Researcher: The target is an S1C family serine protease from Staphylococcus, possibly just one domain of it.

Target sequence: MLAEELEKKGEIQYPNTGIGIKNVSDLLPYERNLLKVPEDVQNGIVVEKLKENGLGKKSGLKIGDVVVELDSKSIQNNLQYRQIIFNHRQDLKTLSAKIYREGKSQEIKIKLK

Starting binder: SEEERERIRREEETFRRLVAEFDEELRRAGPRRSNQEYAEYGKRLAAQLDPASPFPGKLLRIFLDRIRAAQ

Predicted starting complex, target first:
Amino acid sequence: MLAEELEKKGEIQYPNTGIGIKNVSDLLPYERNLLKVPEDVQNGIVVEKLKENGLGKKSGLKIGDVVVELDSKSIQNNLQYRQIIFNHRQDLKTLSAKIYREGKSQEIKIKLK
Amino acid sequence: SEEERERIRREEETFRRLVAEFDEELRRAGPRRSNQEYAEYGKRLAAQLDPASPFPGKLLRIFLDRIRAAQ
């Protein structure tokens, strides 16, 4: 894919949100259990890391949050998550996200700048 | 208020005790219990904390890290 080659050369700039992510589909059963991922949530991304002074933490995200919608779009995996972030890197200051935290849904605005 | 401060102090003490109980169970039972069984045990421990406080979620994340580290 051309985007992958340009990324390797450092020609494409992604917003640095300080959010480390993992696919929900990659979580083992015990991990889903401890994170209280709802049984009907099979896709999305989970927040695995947050930089102390990063935009993700400043946005109110916490480690263990499960993001299921971003910019009003259902998200399946980390690639789709990253594409939505990238697509709005210059035109939006925040993106709305629907998350689950300890099994309860809420909305969070993720800062891009 | 002093009552609220005392309740928070008790919750913190319980939190630390529960981490120690989980660590002891990991050491004692080792591979004889599955990761899923450890997760269920951890959830039972976390149920002793006030569900409205941030402590149960923090505790469950600690248990996740403990299980991962034992792999």

Modeller: Every structure and effect here is predicted, not measured.

Researcher: How would binding shift if the binder took on Asn35His + Pro56Tyr + Ile67Leu?

Modeller: It is predicted to strengthen greatly. In the binder's third helix, Pro56 has no steady contact, whereas Tyr56 hydrogen bonds to target Glu102. His35, in the second helix, and Leu67, in the third, rest against target Tyr30 as their predecessors do. Binder Lys43 gains contact with target Leu34 and Lys36, while binder Leu64 loses target Tyr30 and Leu35. The new hydrogen bond may help, but no edit is isolated. All three carry forward.

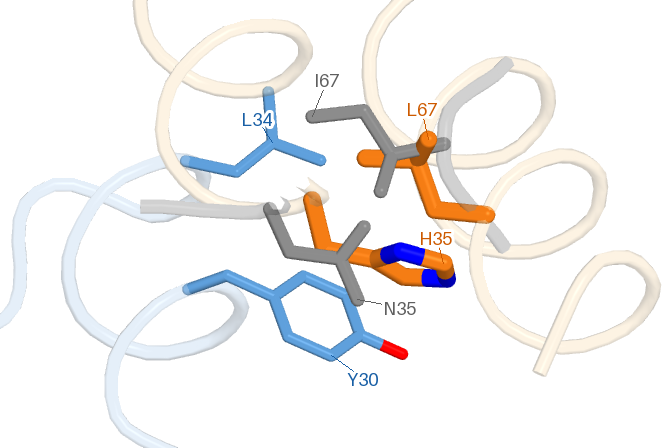
Ile67Leu and Asn35His beside target Tyr30 and Leu34, with old side chains gray, new ones orange and target residues blue. These views use one predicted model apiece and draw its polar contacts as dashes; the discussion ignores those that don't recur across predictions.

Researcher: Would the Ala29Gly + Ala52Asp + Lys58Gln mutant be expected to bind less well than the best design so far?

Modeller: No, about as well, by prediction. Asp52, in a binder loop, turns a glancing contact with target Lys62 into a salt bridge. Position 29 stays off the interface, Gln58 loses a faint touch on target Glu52, and binder Arg61 loses its hydrogen bond to the backbone of target Glu48. Gains and losses may cancel. These edits are not kept.

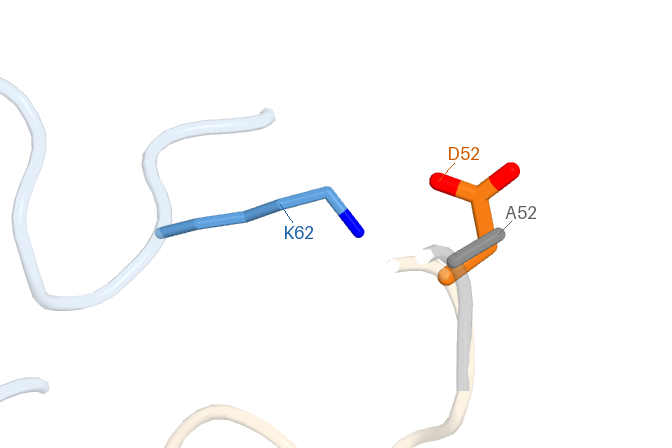
Ala52Asp with target Lys62.

Researcher: Is Arg61Pro + Leu67Ala + Arg68Glu something I'd regret ordering?

Modeller: Probably; predicted binding gets much worse, with no reliable placement on the target. Binder Arg68 forms salt bridges with target Glu31 and Glu48, which glutamate would likely repel. Alanine offers less surface to target Tyr30, and proline at 61 could disrupt the third helix.

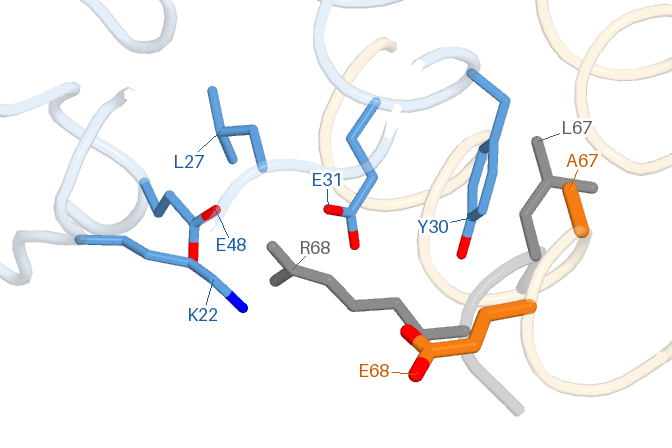
Arg68Glu and Leu67Ala on the earlier pose, near target Tyr30, Glu31 and Glu48.

Researcher: Choose one label for Ala39Pro + Glu40Tyr + Phe63Leu: beneficial, detrimental, or neutral.

Modeller: Strongly detrimental in the prediction, which finds no dependable complex. Binder Ala39 nestles against target Tyr30, Asn33 and Leu34, and proline may distort the helix there. The other edits replace Glu40's hydrogen bond partner role with target Asn33 and shrink the side chain at 63, which meets target Leu34.

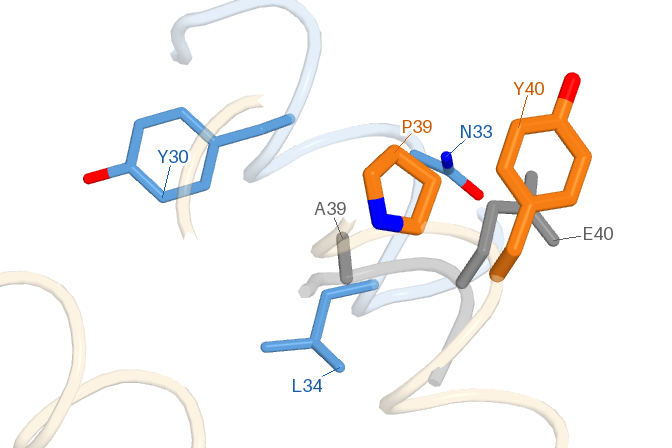
Ala39Pro and Glu40Tyr on the earlier pose, beside target Tyr30, Asn33 and Leu34.

Researcher: Tell me whether Ile8Val + Gln36Leu + Gly57Arg affects binding.

Modeller: It seems to: modelled binding weakens sharply, leaving the placement uncertain. Binder Gln36 hydrogen bonds to the backbone of target Tyr30, which a leucine side chain cannot do. Arginine may be too bulky where Gly57 grazes target Ile63. Binder Ile8 has no steady contact.

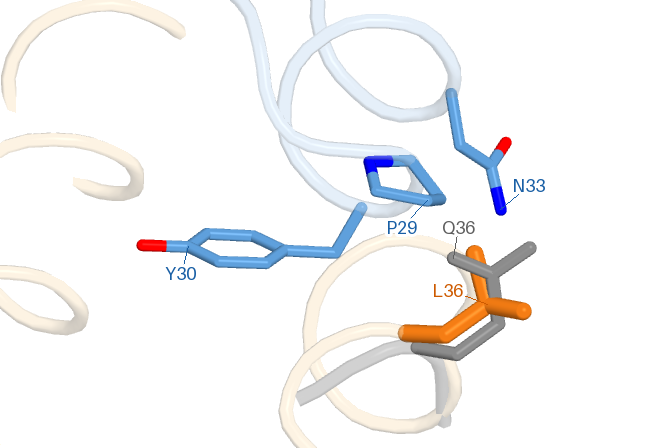
Gln36Leu on the earlier pose, with target Pro29, Tyr30 and Asn33.

Researcher: How would binding shift with Tyr56Phe + Lys58Arg + Arg68Glu?

Modeller: It is expected to weaken greatly, and no clear docking emerges. Phe56 lacks the hydroxyl suited to bonding with target Glu102, and Glu68 again brings an acid toward two target acids. Arg58 keeps its charge at a marginal contact, so it seems the least likely cause.

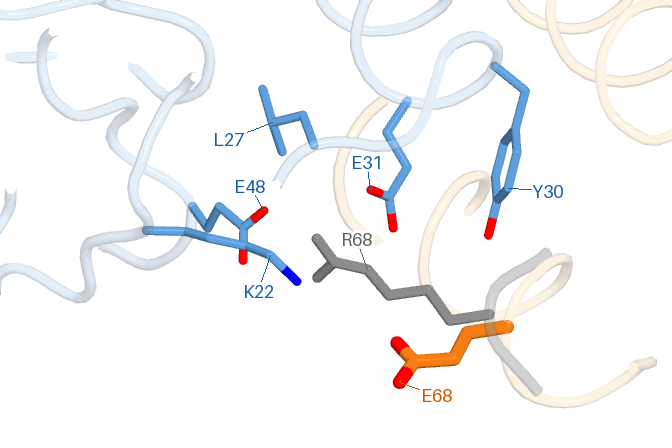
Arg68Glu on the earlier pose, near target Lys22, Glu31 and Glu48.

Researcher: Would Gly57Thr + Arg68Phe + Gln71Leu bind less well than the best design so far?

Modeller: Yes, far less well by prediction, with no trustworthy arrangement. Phenylalanine cannot make Arg68's salt bridges, leucine gives up the hydrogen bond from the binder's terminal Gln71 to target Tyr30, and threonine adds bulk near target Ile63.

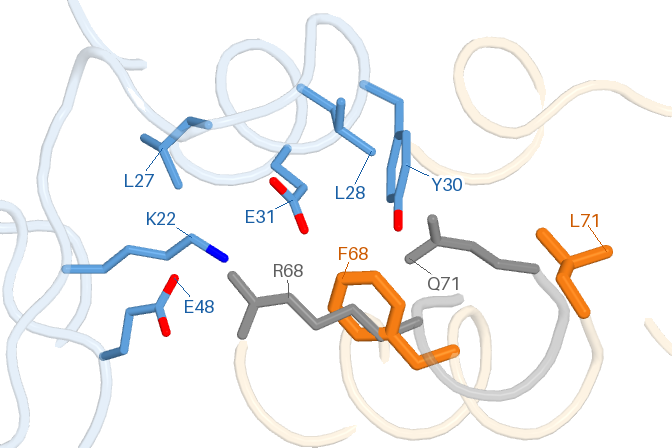
Arg68Phe and Gln71Leu on the earlier pose, near target Tyr30, Glu31 and Glu48.

Researcher: Would I regret ordering Ala39Leu + Gly57Ile + Leu64Ile?

Modeller: Probably; computed binding falls steeply and the binder finds no settled position. Two small residues facing the target grow and may crowd it. Binder Leu64 lies against target Glu31, Leu34 and Glu48, where isoleucine's branching near the backbone might fit poorly.

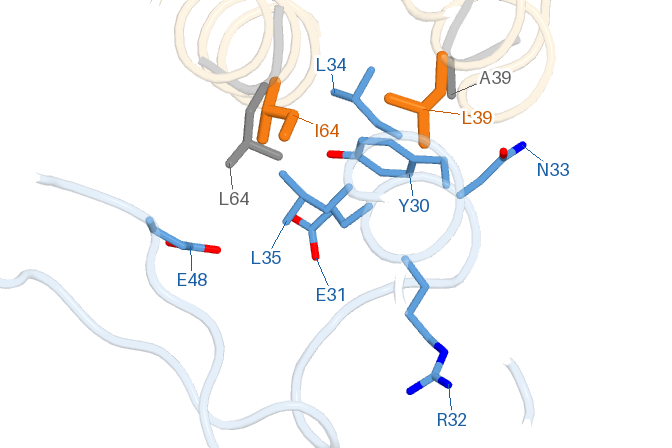
Leu64Ile and Ala39Leu on the earlier pose, near target Tyr30, Glu31, Asn33 and Leu34.

Researcher: Beneficial, detrimental, or neutral: Glu40Leu + Phe63Pro + Gln71Arg?

Modeller: Predicted to be highly detrimental, without a credible complex. Leu40 cannot hydrogen bond to target Asn33 through its side chain. Pro63 removes the ring that meets target Leu34 and may kink the helix. Whether Arg71 could keep the bond to target Tyr30 is unclear.

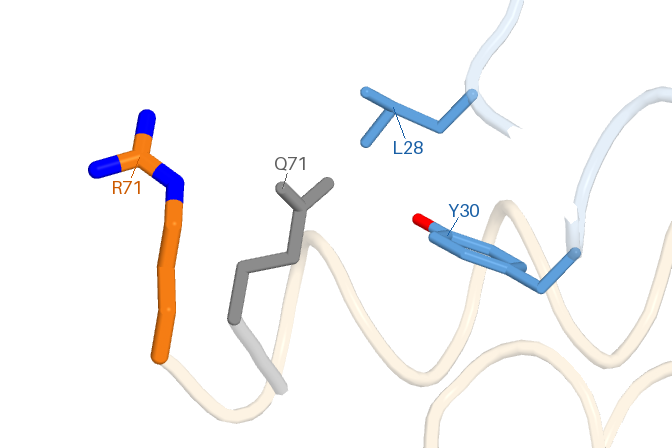
Gln71Arg on the earlier pose, with target Leu28 and Tyr30.

Researcher: Tell me whether Lys43Tyr + Leu60Ile + Leu67Asn affects binding.

Modeller: It seems to: predicted binding drops heavily, with no firm placement. Binder Lys43 hydrogen bonds to target Asn33 and lies along target Leu34 and Lys36, a fit that a rigid ring may not reproduce. Asn67 makes a hydrophobic contact with target Tyr30 polar. Binder Leu60 only brushes target Leu34 and Ile63.

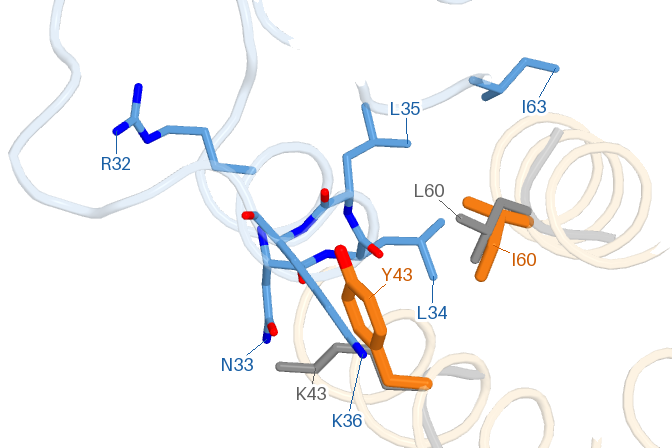
Lys43Tyr and Leu60Ile on the earlier pose, near target Asn33, Leu34, Lys36 and Ile63.

Researcher: How would binding shift with Gln36His + Lys58Leu + Gln71Phe?

Modeller: It would likely weaken a great deal, as the prediction yields no convincing complex. Both binder glutamines hydrogen bond to target Tyr30. Phenylalanine cannot stand in, and histidine may lack the reach. Leu58 also removes a charge near target Glu52.

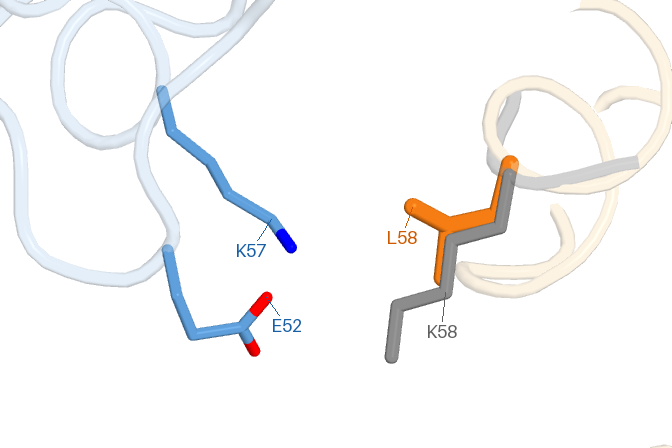
Lys58Leu on the earlier pose, with target Glu52 and Lys57.

Researcher: Would Glu40Asp + Phe63Lys + Arg68Glu bind less well than the best design so far?

Modeller: Yes, much less well in the model, and its docking is unresolved. Asp40 may fall short of target Asn33, Lys63 puts charge beside hydrophobic target Leu34, and the charge reversal at 68 returns.

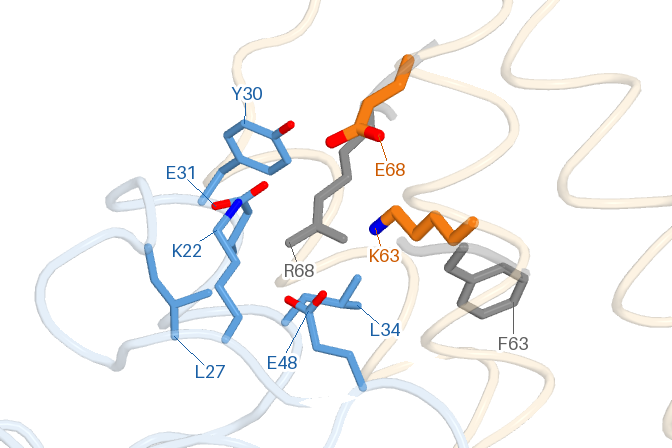
Arg68Glu and Phe63Lys on the earlier pose, near target Glu31, Leu34 and Glu48.

Researcher: Is Leu64Phe + Leu67Ile + Arg68His an order I'd regret?

Modeller: Probably; predicted binding is far worse, and the binder shifts position. Phe64 reaches further, adding target Leu35, Ile63 and Gly64, and binder Arg61 gains a salt bridge to target Glu102. But His68 merely rests against target Glu48, with both salt bridges gone, Ile67 only skims target Tyr30, and binder residues 36, 39 and 40 lose contacts with target Asn33. The gains apparently cannot cover these losses.

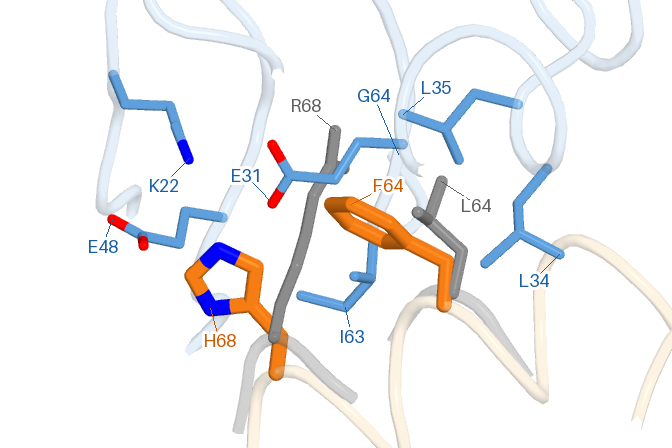
Leu64Phe and Arg68His near target Glu31, Leu34, Glu48 and Ile63, with the old binder laid onto the new pose.

Researcher: Choose a label for Gly42Trp + Tyr56Phe + Phe63Tyr: beneficial, detrimental, or neutral.

Modeller: Severely detrimental by prediction, with no reliable fit. Binder Gly42 sits just beside target Leu34, where tryptophan may not have room. Tyr63 adds a hydroxyl near that same leucine, while Phe56 forfeits the bond to target Glu102.

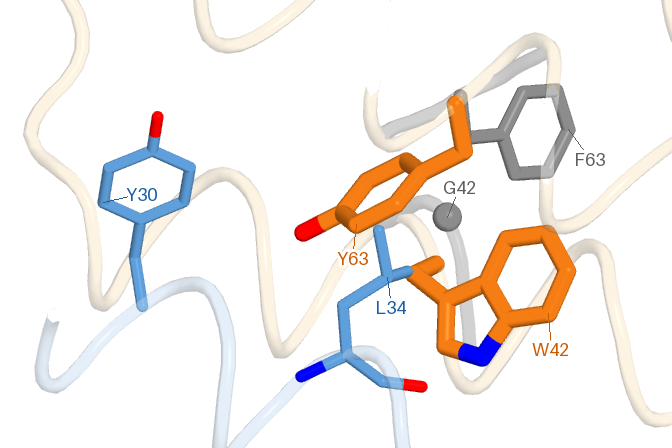
Gly42Trp and Phe63Tyr on the earlier pose, beside target Tyr30 and Leu34.

Researcher: Tell me whether His35Phe + Lys43Ser + Gly57Val affects binding.

Modeller: It seems to: modelled binding is much weaker and the placement doubtful. Serine is probably too short for Lys43's contacts, and valine may crowd target Ile63. Phe35 keeps a ring for target Tyr30, but its own effect is unknown.

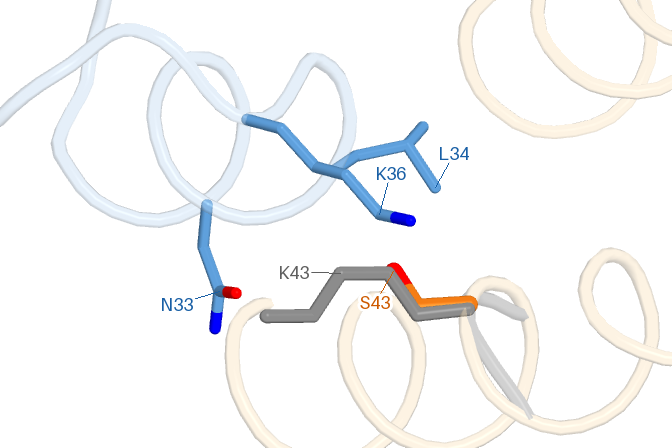
Lys43Ser on the earlier pose, with target Asn33, Leu34 and Lys36.

Researcher: How would binding shift with Arg16Asp + Ala46Leu + Ala52Asp?

Modeller: It is predicted to strengthen. Asp52 again forms a salt bridge with target Lys62, and Leu46 adds a light touch on target Leu34. Binder Leu60 settles against target Leu34 and Leu35, and binder Tyr56 against target Glu102. Position 16, in the first helix, stays off the interface. Asp52 also appears in the earlier neutral mutant, so the bridge may not explain the gain alone. All three edits carry forward.

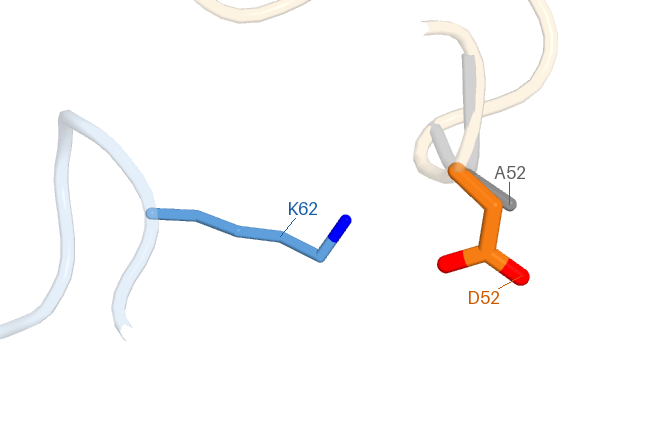
Ala52Asp with target Lys62.

Researcher: Would Ala39His + Glu40Gln + Lys43Asn bind less well than this new best design so far?

Modeller: Yes, far less well by prediction, with no dependable docking. All three positions contact target Asn33. Histidine may overfill Ala39's space and asparagine lacks lysine's reach, though Gln40 could in principle still hydrogen bond.

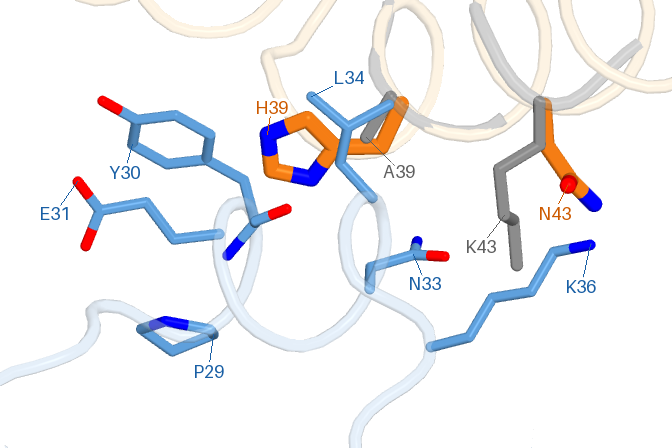
Ala39His and Lys43Asn on the earlier pose, near target Tyr30, Asn33, Leu34 and Lys36.

Researcher: Which design comes out best overall?

Modeller: The one carrying Arg16Asp + Asn35His + Ala46Leu + Ala52Asp + Pro56Tyr + Ile67Leu. It is predicted to bind far better than the start, with a confidently modelled interface.

Final binder: SEEERERIRREEETFDRLVAEFDEELRRAGPRRSHQEYAEYGKRLLAQLDPDSPFYGKLLRIFLDRLRAAQ

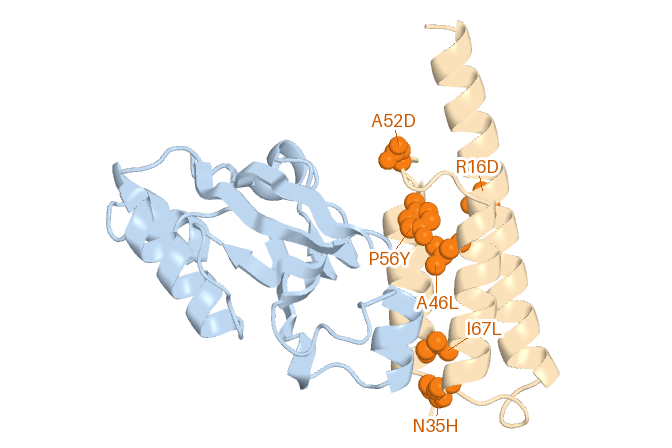
The final complex, with the target pale blue, the binder pale orange and side chains that differ from the start as orange spheres.

Researcher: What does this target want from a binder?

Modeller: Every mutant combines edits, so preferences at single positions are inferences. The predictions favor covering the target's helical patch of Tyr30, Asn33 and Leu34. The binder's second helix does this with His35, a small Ala39, and long hydrogen-bonding side chains at Gln36, Glu40 and Lys43. Its third helix supplies leucines at 60, 64 and 67 for target Leu34, Leu35, Ile63 and Tyr30.

Around that patch, they favor binder Arg68 between target Glu31 and Glu48, despite the nearby positive charge of target Lys22. Binder Tyr56 suits target Glu102, and binder Asp52 complements target Lys62.

They argue against prolines within the contacting helices, bulk at binder positions 39, 42 and 57, replacing binder Phe63 or Arg68, and shortening or removing the polar side chains that reach target Asn33 and Tyr30.